# Antibody Fv mutants against a Flavobacteriales four helix bundle protein

Target, the four helix bundle protein: MKTNIPNSLRYPPIYLKAMEILQLSRHAAYTFVDDLCGLQSDGKEHPGIYFTGDMVQQSVSLGPEILKAEGQTFSEDKRHYAHRVRRLTKLLVATCERIEHSPVQSKDFLQMLKKELKLFKKLQRTWLLTL

Starting Fv, with VH and VL each numbered sequentially: VH: QVQLVQSGAEVKKPGASVKVSCKASGYSFGAFGMSWVRQAPGQGLEWMGVILDGGNTQYAQKLQGRVTMTTDTSTSTAYMELRSLRSDDTAVYYCARNALGAFDVWGQGTTVTVSS VL: DIQMTQSPSSLSASVGDRVTITCRASEDVDTLLSWYQQKPGKAPKLLIYAADELETGVPSRFSGSGSGTDFTLTISSLQPEDFATYYCQQNWDGATFGQGTKLEIK

In silico complex, binder last:
């Protein structure tokens, strides 16, 4: 049997938080696509659709990069992957700012995602110290 | 506008099980996890666990093996089931929307009384 | 598990007073700490998250500070509606609440 090993000691706490970010990003993306998916009067899609795709892809990458960092033996390698997680988080914040300038009606999801990213950045500081 | 509405009070015998529901409205249900917190009479708050989108869970160590948390996305409802009830499980049970471990929206609470 | 210890267990203060409640974690939780207010018969209400961030709609007389293991909730000028029990909660690994601080207003 391929077992699910549902024990918080098997996943670092930050990984579960990254899954919460991904969860929110996917649901926010559905609402942003609904707001932006219609053709504009000139027959073209709003560029915010592509920013929405970037948001989800950046969120999807957080968990795997955390696990890569945790899986390293040497501090230098751990720092390498932890730095990539920090860069992804910065990119994700920037992507949220670009979507904020798009005509999305449901800005509540965007504000909540920004709040969660602020928490996640603080959580990363603790995580980096424990690597 | 964001609301969590819980099922009504329950009276149970030791050894029984209880399943409390928590219906969400005013937001996209799957966008956040749901935590469960209980409070025994005159006591403080005790976190029980969390369920995330896709069914991932984390339970408080002392409840591992006795608690199951589930969701039904089609009805925007979270459930918490506690088995093998004891008198010290008498408490008010809350659901709370989970935002990276901060609980920003709470249900009204469900009183569960376990009497011998 | 990470244990949270609040101090004091209870206090009395007058309207207009500055009130301070402290919380100590058994392990370093950085700034991953929240504060809640609970009035009798009601669900808790989030006041502060991430140690010092004020939740939307919470009066500015509430503030939080600290990092690591030592945290403080401050009410700068106590109001009659502030009598309640206050809880801290770490959110680094799962969640753990402090035992609560009951604030009574004279």
């Amino acid at each position: 049997m391929k077992t699910n090993i549902p024990n918080s000691l098997r996943y670092p706490p930050i990984y579960l938080k990254a899954m919460e970010i991904l969860q929110l990003s996917r649901h926010a993306a559905y609402t942003f696509v609904d707001d932006l998916c219609g053709l504009q009067s000139d027959g073209k899609e709003h560029p915010g659709i592509y920013f929405t795709g970037d948001m989800v892809q950046q969120s999807v990458s957080l968990g795997p990069e955390i696990l890569k960092a945790e899986g390293q033996t040497f501090s230098e390698d751990k720092r390498h992957y932890a730095h990539r997680v920090r860069r992804l988080t910065k990119l994700l914040v920037a992507t949220c700012e670009r979507i904020e300038h798009s005509p999305v009606q449901s800005k509540d999801f965007l504000q909540m995602l920004k709040k969660e990213l602020k928490l996640f950045k603080k959580l990363q500081r603790t995580w980096l110290l424990t690597l | 506008q964001v609301q969590l509405v819980q099922s009504g009070a329950e009276v149970k015998k030791p050894g029984a099980s209880v399943k409390v529901s928590c219906k969400a409205s005013g937001y996209s249900f799957g966008a956040f996890g749901m935590s469960w917190v209980r409070q025994a009479p005159g006591q403080g708050l005790e976190w029980m666990g969390v369920i995330l989108d896709g069914g991932n869970t984390q339970y408080a160590q002392k409840l591992q093996g006795r608690v199951t948390m589930t969701t039904d996305t089609s009805t925007s409802t979270a459930y918490m089931e506690l088995r093998s009830l004891r008198s010290d499980d008498t408490a008010v049970y809350y659901c709370a929307r989970n935002a990276l471990g901060a609980f920003d929206v709470w249900g009204q609470g469900t009183t569960v009384t376990v009497s011998s | 598990d990470i244990q949270m210890t609040q101090s004091p267990s209870s206090l009395s203060a007058s309207v207009g007073d500055r009130v301070t409640i402290t919380c100590r974690a058994s392990e370093d939780v950085d700034t991953l700490l929240s504060w809640y207010q609970q009035k009798p018969g009601k669900a808790p209400k989030l006041l502060i998250y991430a140690a010092d961030e004020l939740e939307t709609g919470v009066p500015s007389r509430f503030s939080g500070s600290g990092s690591g293991t030592d945290f403080t909730l401050t009410i700068s000028s106590l109001q009659p509606e502030d009598f309640a029990t206050y809880y801290c909660q770490q959110n680094w690994d799962g969640a753990t609440f402090g035992q609560g601080t009951k604030l009574e207003i004279k």

All structures and binding outcomes here were computed predictions, with no experiment behind them.

Mutant 1. Against the starting design, VH Gly30→Lys with VH Arg97→Leu was predicted to leave a far poorer binder. The backbone of Gly30 had hydrogen-bonded to target Gln23, while Arg97 had only grazed target Met112. The mutant could not be placed reliably on the target, so the template (the best design so far) remained the starting one.

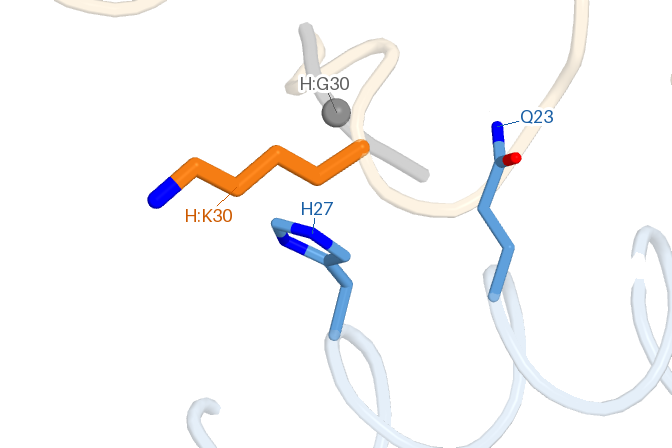
VH Gly30→Lys overlaid on the earlier pose near target Gln23 and His27, with the old side chain gray, the new one orange and target residues blue. Here and below, any dashes link polar atoms that lie close in one sampled model; the text follows the consensus of the predictions, so the two can differ.

Mutant 2. VH Asp53→Gln with VL Asp93→Ser was checked in silico and looked like a large downgrade. VH Asp53 had rested against target Gln23 and made a backbone hydrogen bond to it, and VL Asp93 had lain against target Pro13. Both changes removed a negative charge, but without a credible pose the cause stayed unclear.

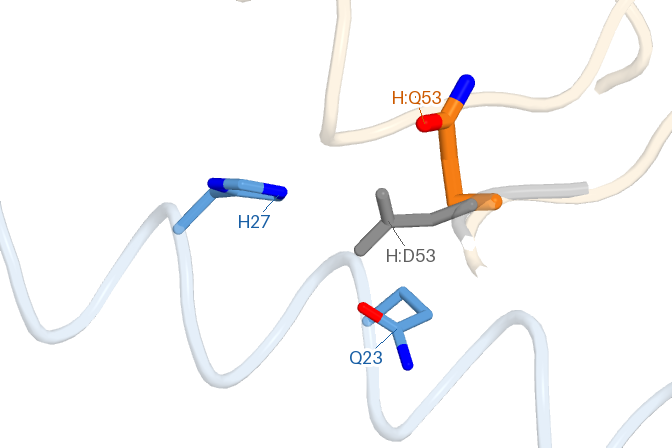
VH Asp53→Gln beside target Gln23 and His27.

Mutant 3. After VH Phe32→Leu, VH Leu52→Ile and VL Glu53→Asp, the predicted affinity was much higher, and this became the template. The smaller Leu32 kept target Met112 and the backbone bond to target Gln23 but left target Leu24. Ile52 added Gln23 to its contacts with target Met19 and Glu20, while the shorter VL Asp53 lost the salt bridge to target Lys118. VH Leu100 gained packing on target Lys115 and a backbone bond to target Glu116. Better seating of the VH loops may have outweighed the losses, which included hydrogen bonds from VH Asp53 and Asn98.

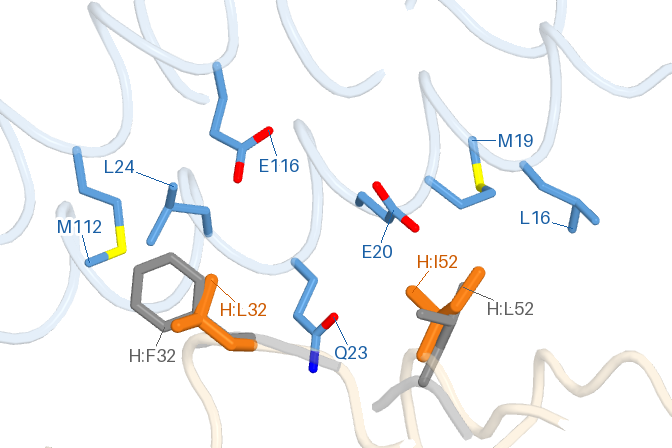
VH Leu52→Ile and Phe32→Leu among target Met19, Glu20, Gln23, Leu24 and Met112.

Mutant 4. Relative to the template, VL Thr31→Val with VL Asp93→Asn was predicted to bind far more weakly. Thr31 had only brushed target Leu119 and Lys122, and Asp93 had touched target Pro13. Both changes roughly preserved shape, and these modest contacts did not explain why no dependable pose emerged.

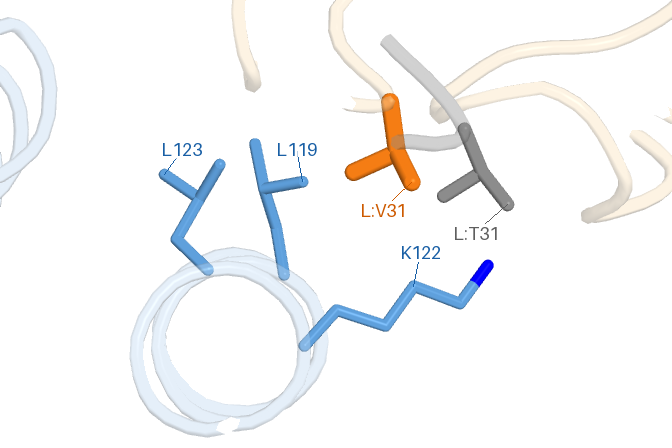
VL Thr31→Val near target Leu119, Lys122 and Leu123.

Mutant 5. In silico, VH Ser28→Arg, VL Asn91→Asp and VL Asp93→Lys looked like a major step down. Ser28 had hydrogen-bonded to target His27 and lain against target Phe109, the Asn91 backbone had bonded to target Lys17, and Asp93 had met target Pro13. The mutant's placement was uncertain. Arginine may have been too long for the serine's site, though either VL charge change could also have mattered.

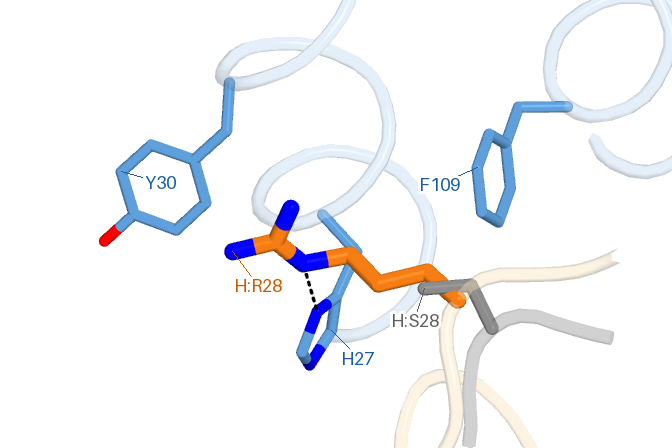
VH Ser28→Arg near target His27, Tyr30 and Phe109.

Mutant 6. With VH Gly55→Asp and VL Asp93→Asn, the computed affinity was lower. VH position 55 made no lasting target contact either way, and Asn93 kept target Pro13. The pose moved, however, separating VH Ile52 from target Met19 and breaking the backbone bond from VH Leu100 to target Glu116. The effect was probably indirect.

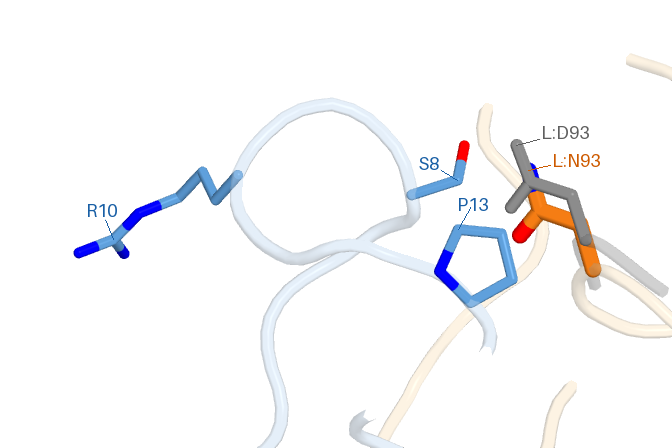
VL Asp93→Asn near target Ser8, Arg10 and Pro13.

Mutant 7. Against the template, VH Gly101→Ser with VL Trp92→Ile was predicted to give a better binder, and both were carried forward. Gly101 had scarcely reached target Leu119, whereas the serine hydrogen-bonded to target Lys17. Ile92 kept target Pro13 but lost the tryptophan's contact with target Leu123. The pose shifted so that VH Ala99 and Leu100 took over target Met112 from VH Leu32, and VH Asp53 bonded to target His27. Leu32 also lost its bond to target Gln23, and VH Ile52 left target Met19. The added hydroxyl and reduced bulk may together have allowed a better fit.

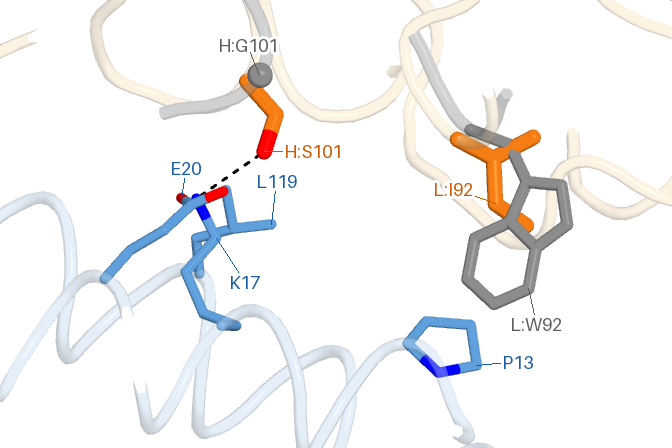
VL Trp92→Ile and VH Gly101→Ser near target Pro13, Lys17, Glu20 and Leu119, with the old binder overlaid on the new pose.

Mutant 8. VH Leu100→Tyr, VH Ser101→Arg and VL Tyr49→Thr were modelled and looked like a severe downgrade. Tyr100 reached target Glu20 and Leu24 but lacked the leucine's backbone bond to target Glu116. Arg101 traded target Lys17 for Lys115, Glu116 and Leu119, and Thr49 lost a faint contact with Lys115. VL Asp30 and Thr56 lost their hydrogen bonds to target Thr126 and Lys115, suggesting that the bulkier CDR-H3 displaced VL.

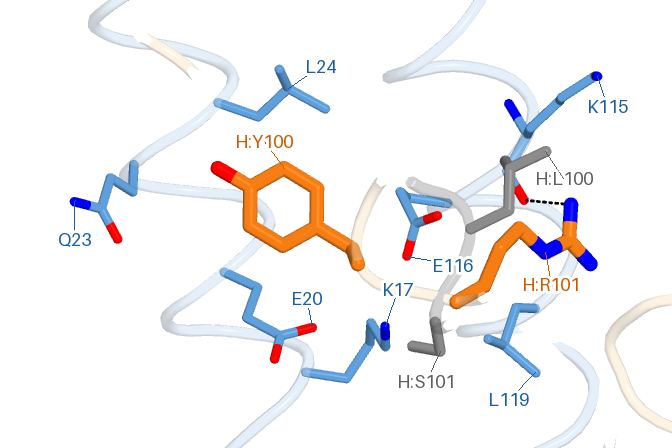
VH Leu100→Tyr and Ser101→Arg near target Lys17, Glu20, Lys115 and Glu116, with the old binder overlaid on the new pose.

Mutant 9. After VH Ala31→Thr and VL Tyr49→Glu, the expected affinity was much lower. Ala31 had nestled against target His27 and Phe109, and framework Tyr49 had skimmed target Lys115. No trustworthy complex was obtained, so crowding by the branched threonine was only one possible cause.

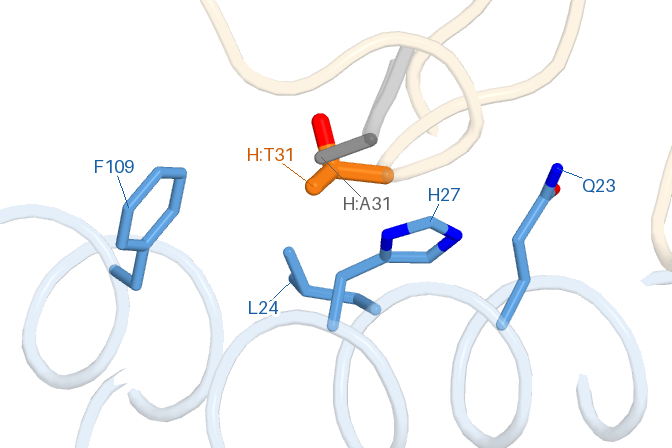
VH Ala31→Thr near target His27 and Phe109.

Mutant 10. Compared with the template, VL Thr56→Met with VL Asp93→Leu was predicted to make a much poorer binder. Met56 lost the threonine's hydrogen bond to target Lys115. Asp93 had by now been bonding to target Ser8 and touching target Pro6 and Leu9, of which Leu93 kept only Leu9. Hydrophobic side chains apparently could not replace these polar contacts.

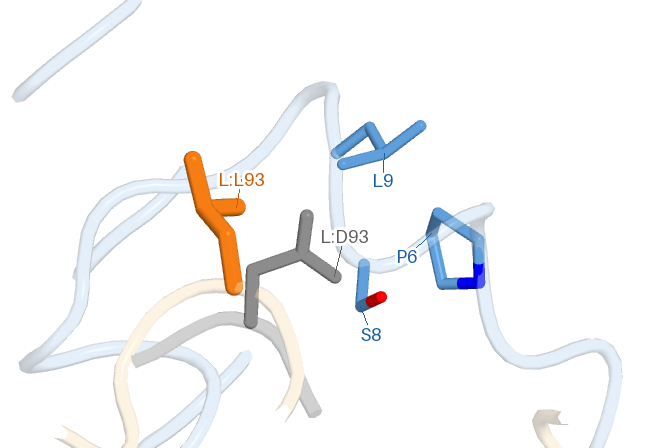
VL Asp93→Leu beside target Pro6, Ser8 and Leu9.

Mutant 11. Checked in silico, VH Gly30→Arg, VH Asp104→Asn and VL Asp53→Asn looked like a steep decline. The backbone bond at VH position 30 moved from target His27 to Gln23, and Asn104 lost a marginal contact with target Met112. VL Asp53 had formed salt bridges with target Lys118 and Lys122 in this template, and neutral asparagine held neither. The pose shifted too, undoing the His27 and Met112 contacts gained in mutant 7.

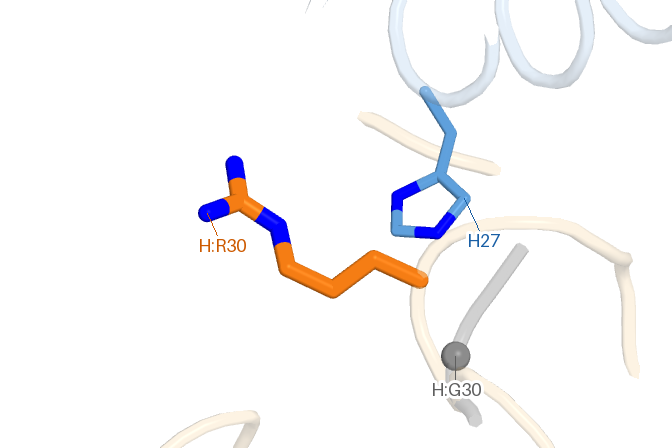
VH Gly30→Arg beside target His27.

Mutant 12. Following VH Ser101→Gly, VL Asp30→Ser and VL Thr31→Ile, the predicted affinity fell sharply. Glycine removed the side chain at the position bonded to target Lys17. Asp30 had touched target Leu123 and hydrogen-bonded to target Thr126, and Thr31 had leaned on target Lys122. With no convincing pose, these effects could not be separated.

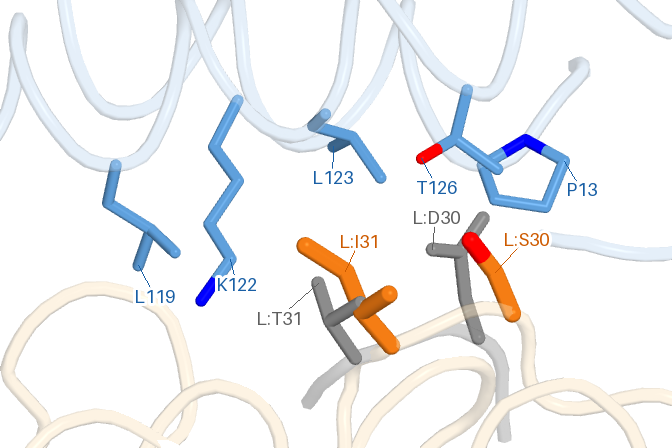
VL Thr31→Ile and Asp30→Ser near target Lys122, Leu123 and Thr126.

Mutant 13. Against the template, VL Thr31→Val with VL Asp93→Asn was predicted to yield a better binder, and both were kept. Val31 still lay against target Lys122, whose aliphatic stem could suit a nonpolar neighbor. Asn93 retained the hydrogen bond to target Ser8 and packed against that residue in place of Pro6 and Leu9. The same pair had fared far worse in mutant 4, so its value appeared to depend on the changes and altered pose of mutant 7.

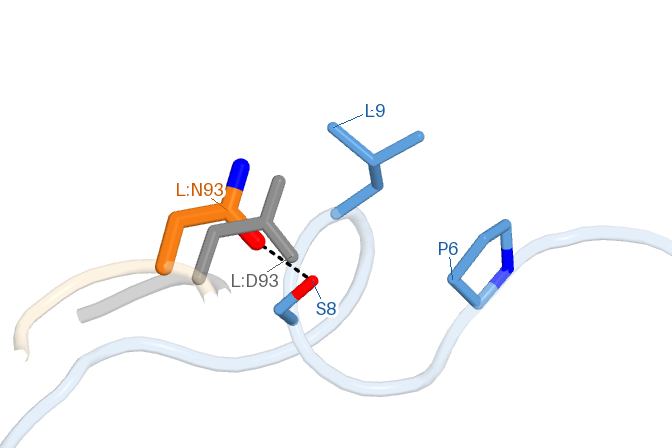
VL Asp93→Asn beside target Pro6, Ser8 and Leu9.

Mutant 14. When modelled, VH Ser28→Ile with VH Ala31→His looked like a large downgrade. Ile28 gave up the hydrogen bond to target His27 and contact with target Phe109, touching target Thr31 instead. His31 still met His27 and Phe109, but the pose shifted, probably to accommodate the bulk. VH Gly30 and Asp53 lost target Gln23 and VH Leu100 lost target Met112, which a new salt bridge from VH Arg97 to target Asp108 apparently did not offset.

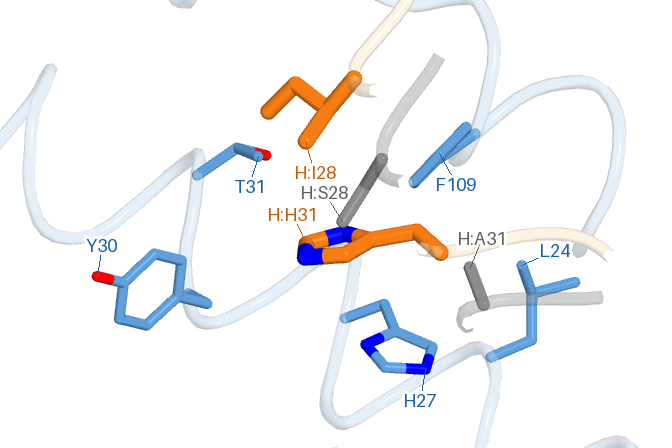
VH Ala31→His and Ser28→Ile near target His27, Thr31 and Phe109.

Mutant 15. After VH Ser101→Tyr and VL Thr56→Tyr, the computed affinity was far lower. The small hydroxyl residues had hydrogen-bonded to target Lys17 and Lys115, respectively. Aromatic rings may not have fitted there, although the pose was too uncertain to tell.

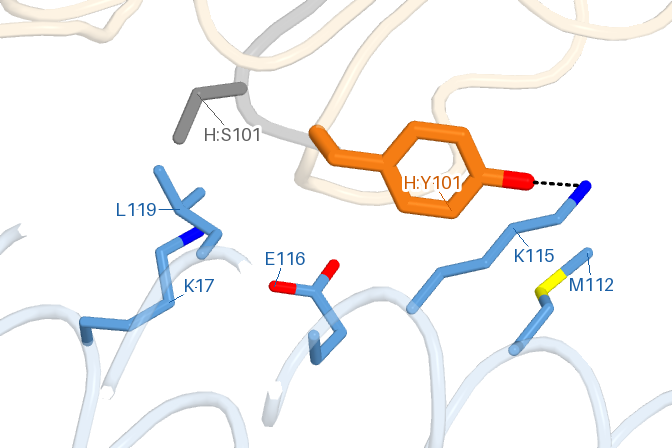
VH Ser101→Tyr near target Lys17, Lys115, Glu116 and Leu119.

Mutant 16. Set against the template, VH Gly30→Arg with VL Thr56→Glu was predicted to leave a far weaker binder. The Gly30 backbone had bonded to target Gln23 and His27, whereas Arg30 merely grazed His27, and VH Asp53 also lost Gln23. Despite its complementary charge, Glu56 did not retain the threonine's bond to target Lys115.

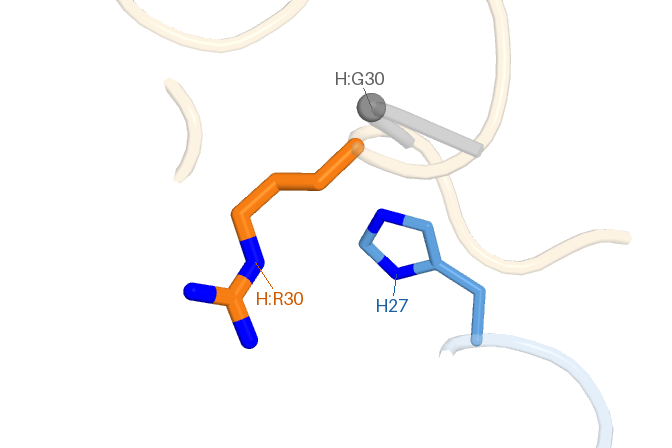
VH Gly30→Arg next to target His27.

Mutant 13 was the best design overall, with a confidently modelled interface and much stronger predicted binding than the start. It carried VH Leu32, Ile52 and Ser101, and VL Val31, Asp53, Ile92 and Asn93.

Final Fv: VH: QVQLVQSGAEVKKPGASVKVSCKASGYSFGALGMSWVRQAPGQGLEWMGVIIDGGNTQYAQKLQGRVTMTTDTSTSTAYMELRSLRSDDTAVYYCARNALSAFDVWGQGTTVTVSS VL: DIQMTQSPSSLSASVGDRVTITCRASEDVDVLLSWYQQKPGKAPKLLIYAADDLETGVPSRFSGSGSGTDFTLTISSLQPEDFATYYCQQNINGATFGQGTKLEIK

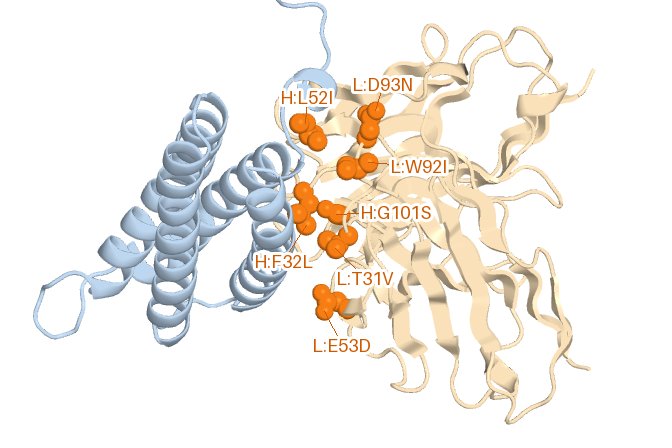
The final complex, with the target pale blue, the binder pale orange and side chains that differ from the start shown as orange spheres.

The predictions favored small residues at VH Ser28, Gly30 and Ala31, close against target Gln23, His27 and Phe109, with VH Asp53 also bonding to His27. Modest aliphatic side chains suited the hydrophobic patches: VH Leu32 on target Leu24, VH Ala99 and Leu100 on Met112, VL Leu32 and Ala50 on Leu119, and VL Ile92 on Pro13.

Target Lys118 and Lys122 were best met by acids, VL Asp53 for both and VL Asp52 for Lys122, with VL Val31 alongside. Short polar residues were favored elsewhere: VH Ser101 for target Lys17, VL Thr56 for Lys115, VL Asp30 for Thr126 and VL Asn93 for Ser8.

The models disfavored mutants that enlarged VH positions 28, 30 or 31, put bulky residues at VH 100 or 101, replaced VL Thr56 or neutralized VL Asp53. No change was tried alone, so these preferences were inferred from combinations and could depend on the template.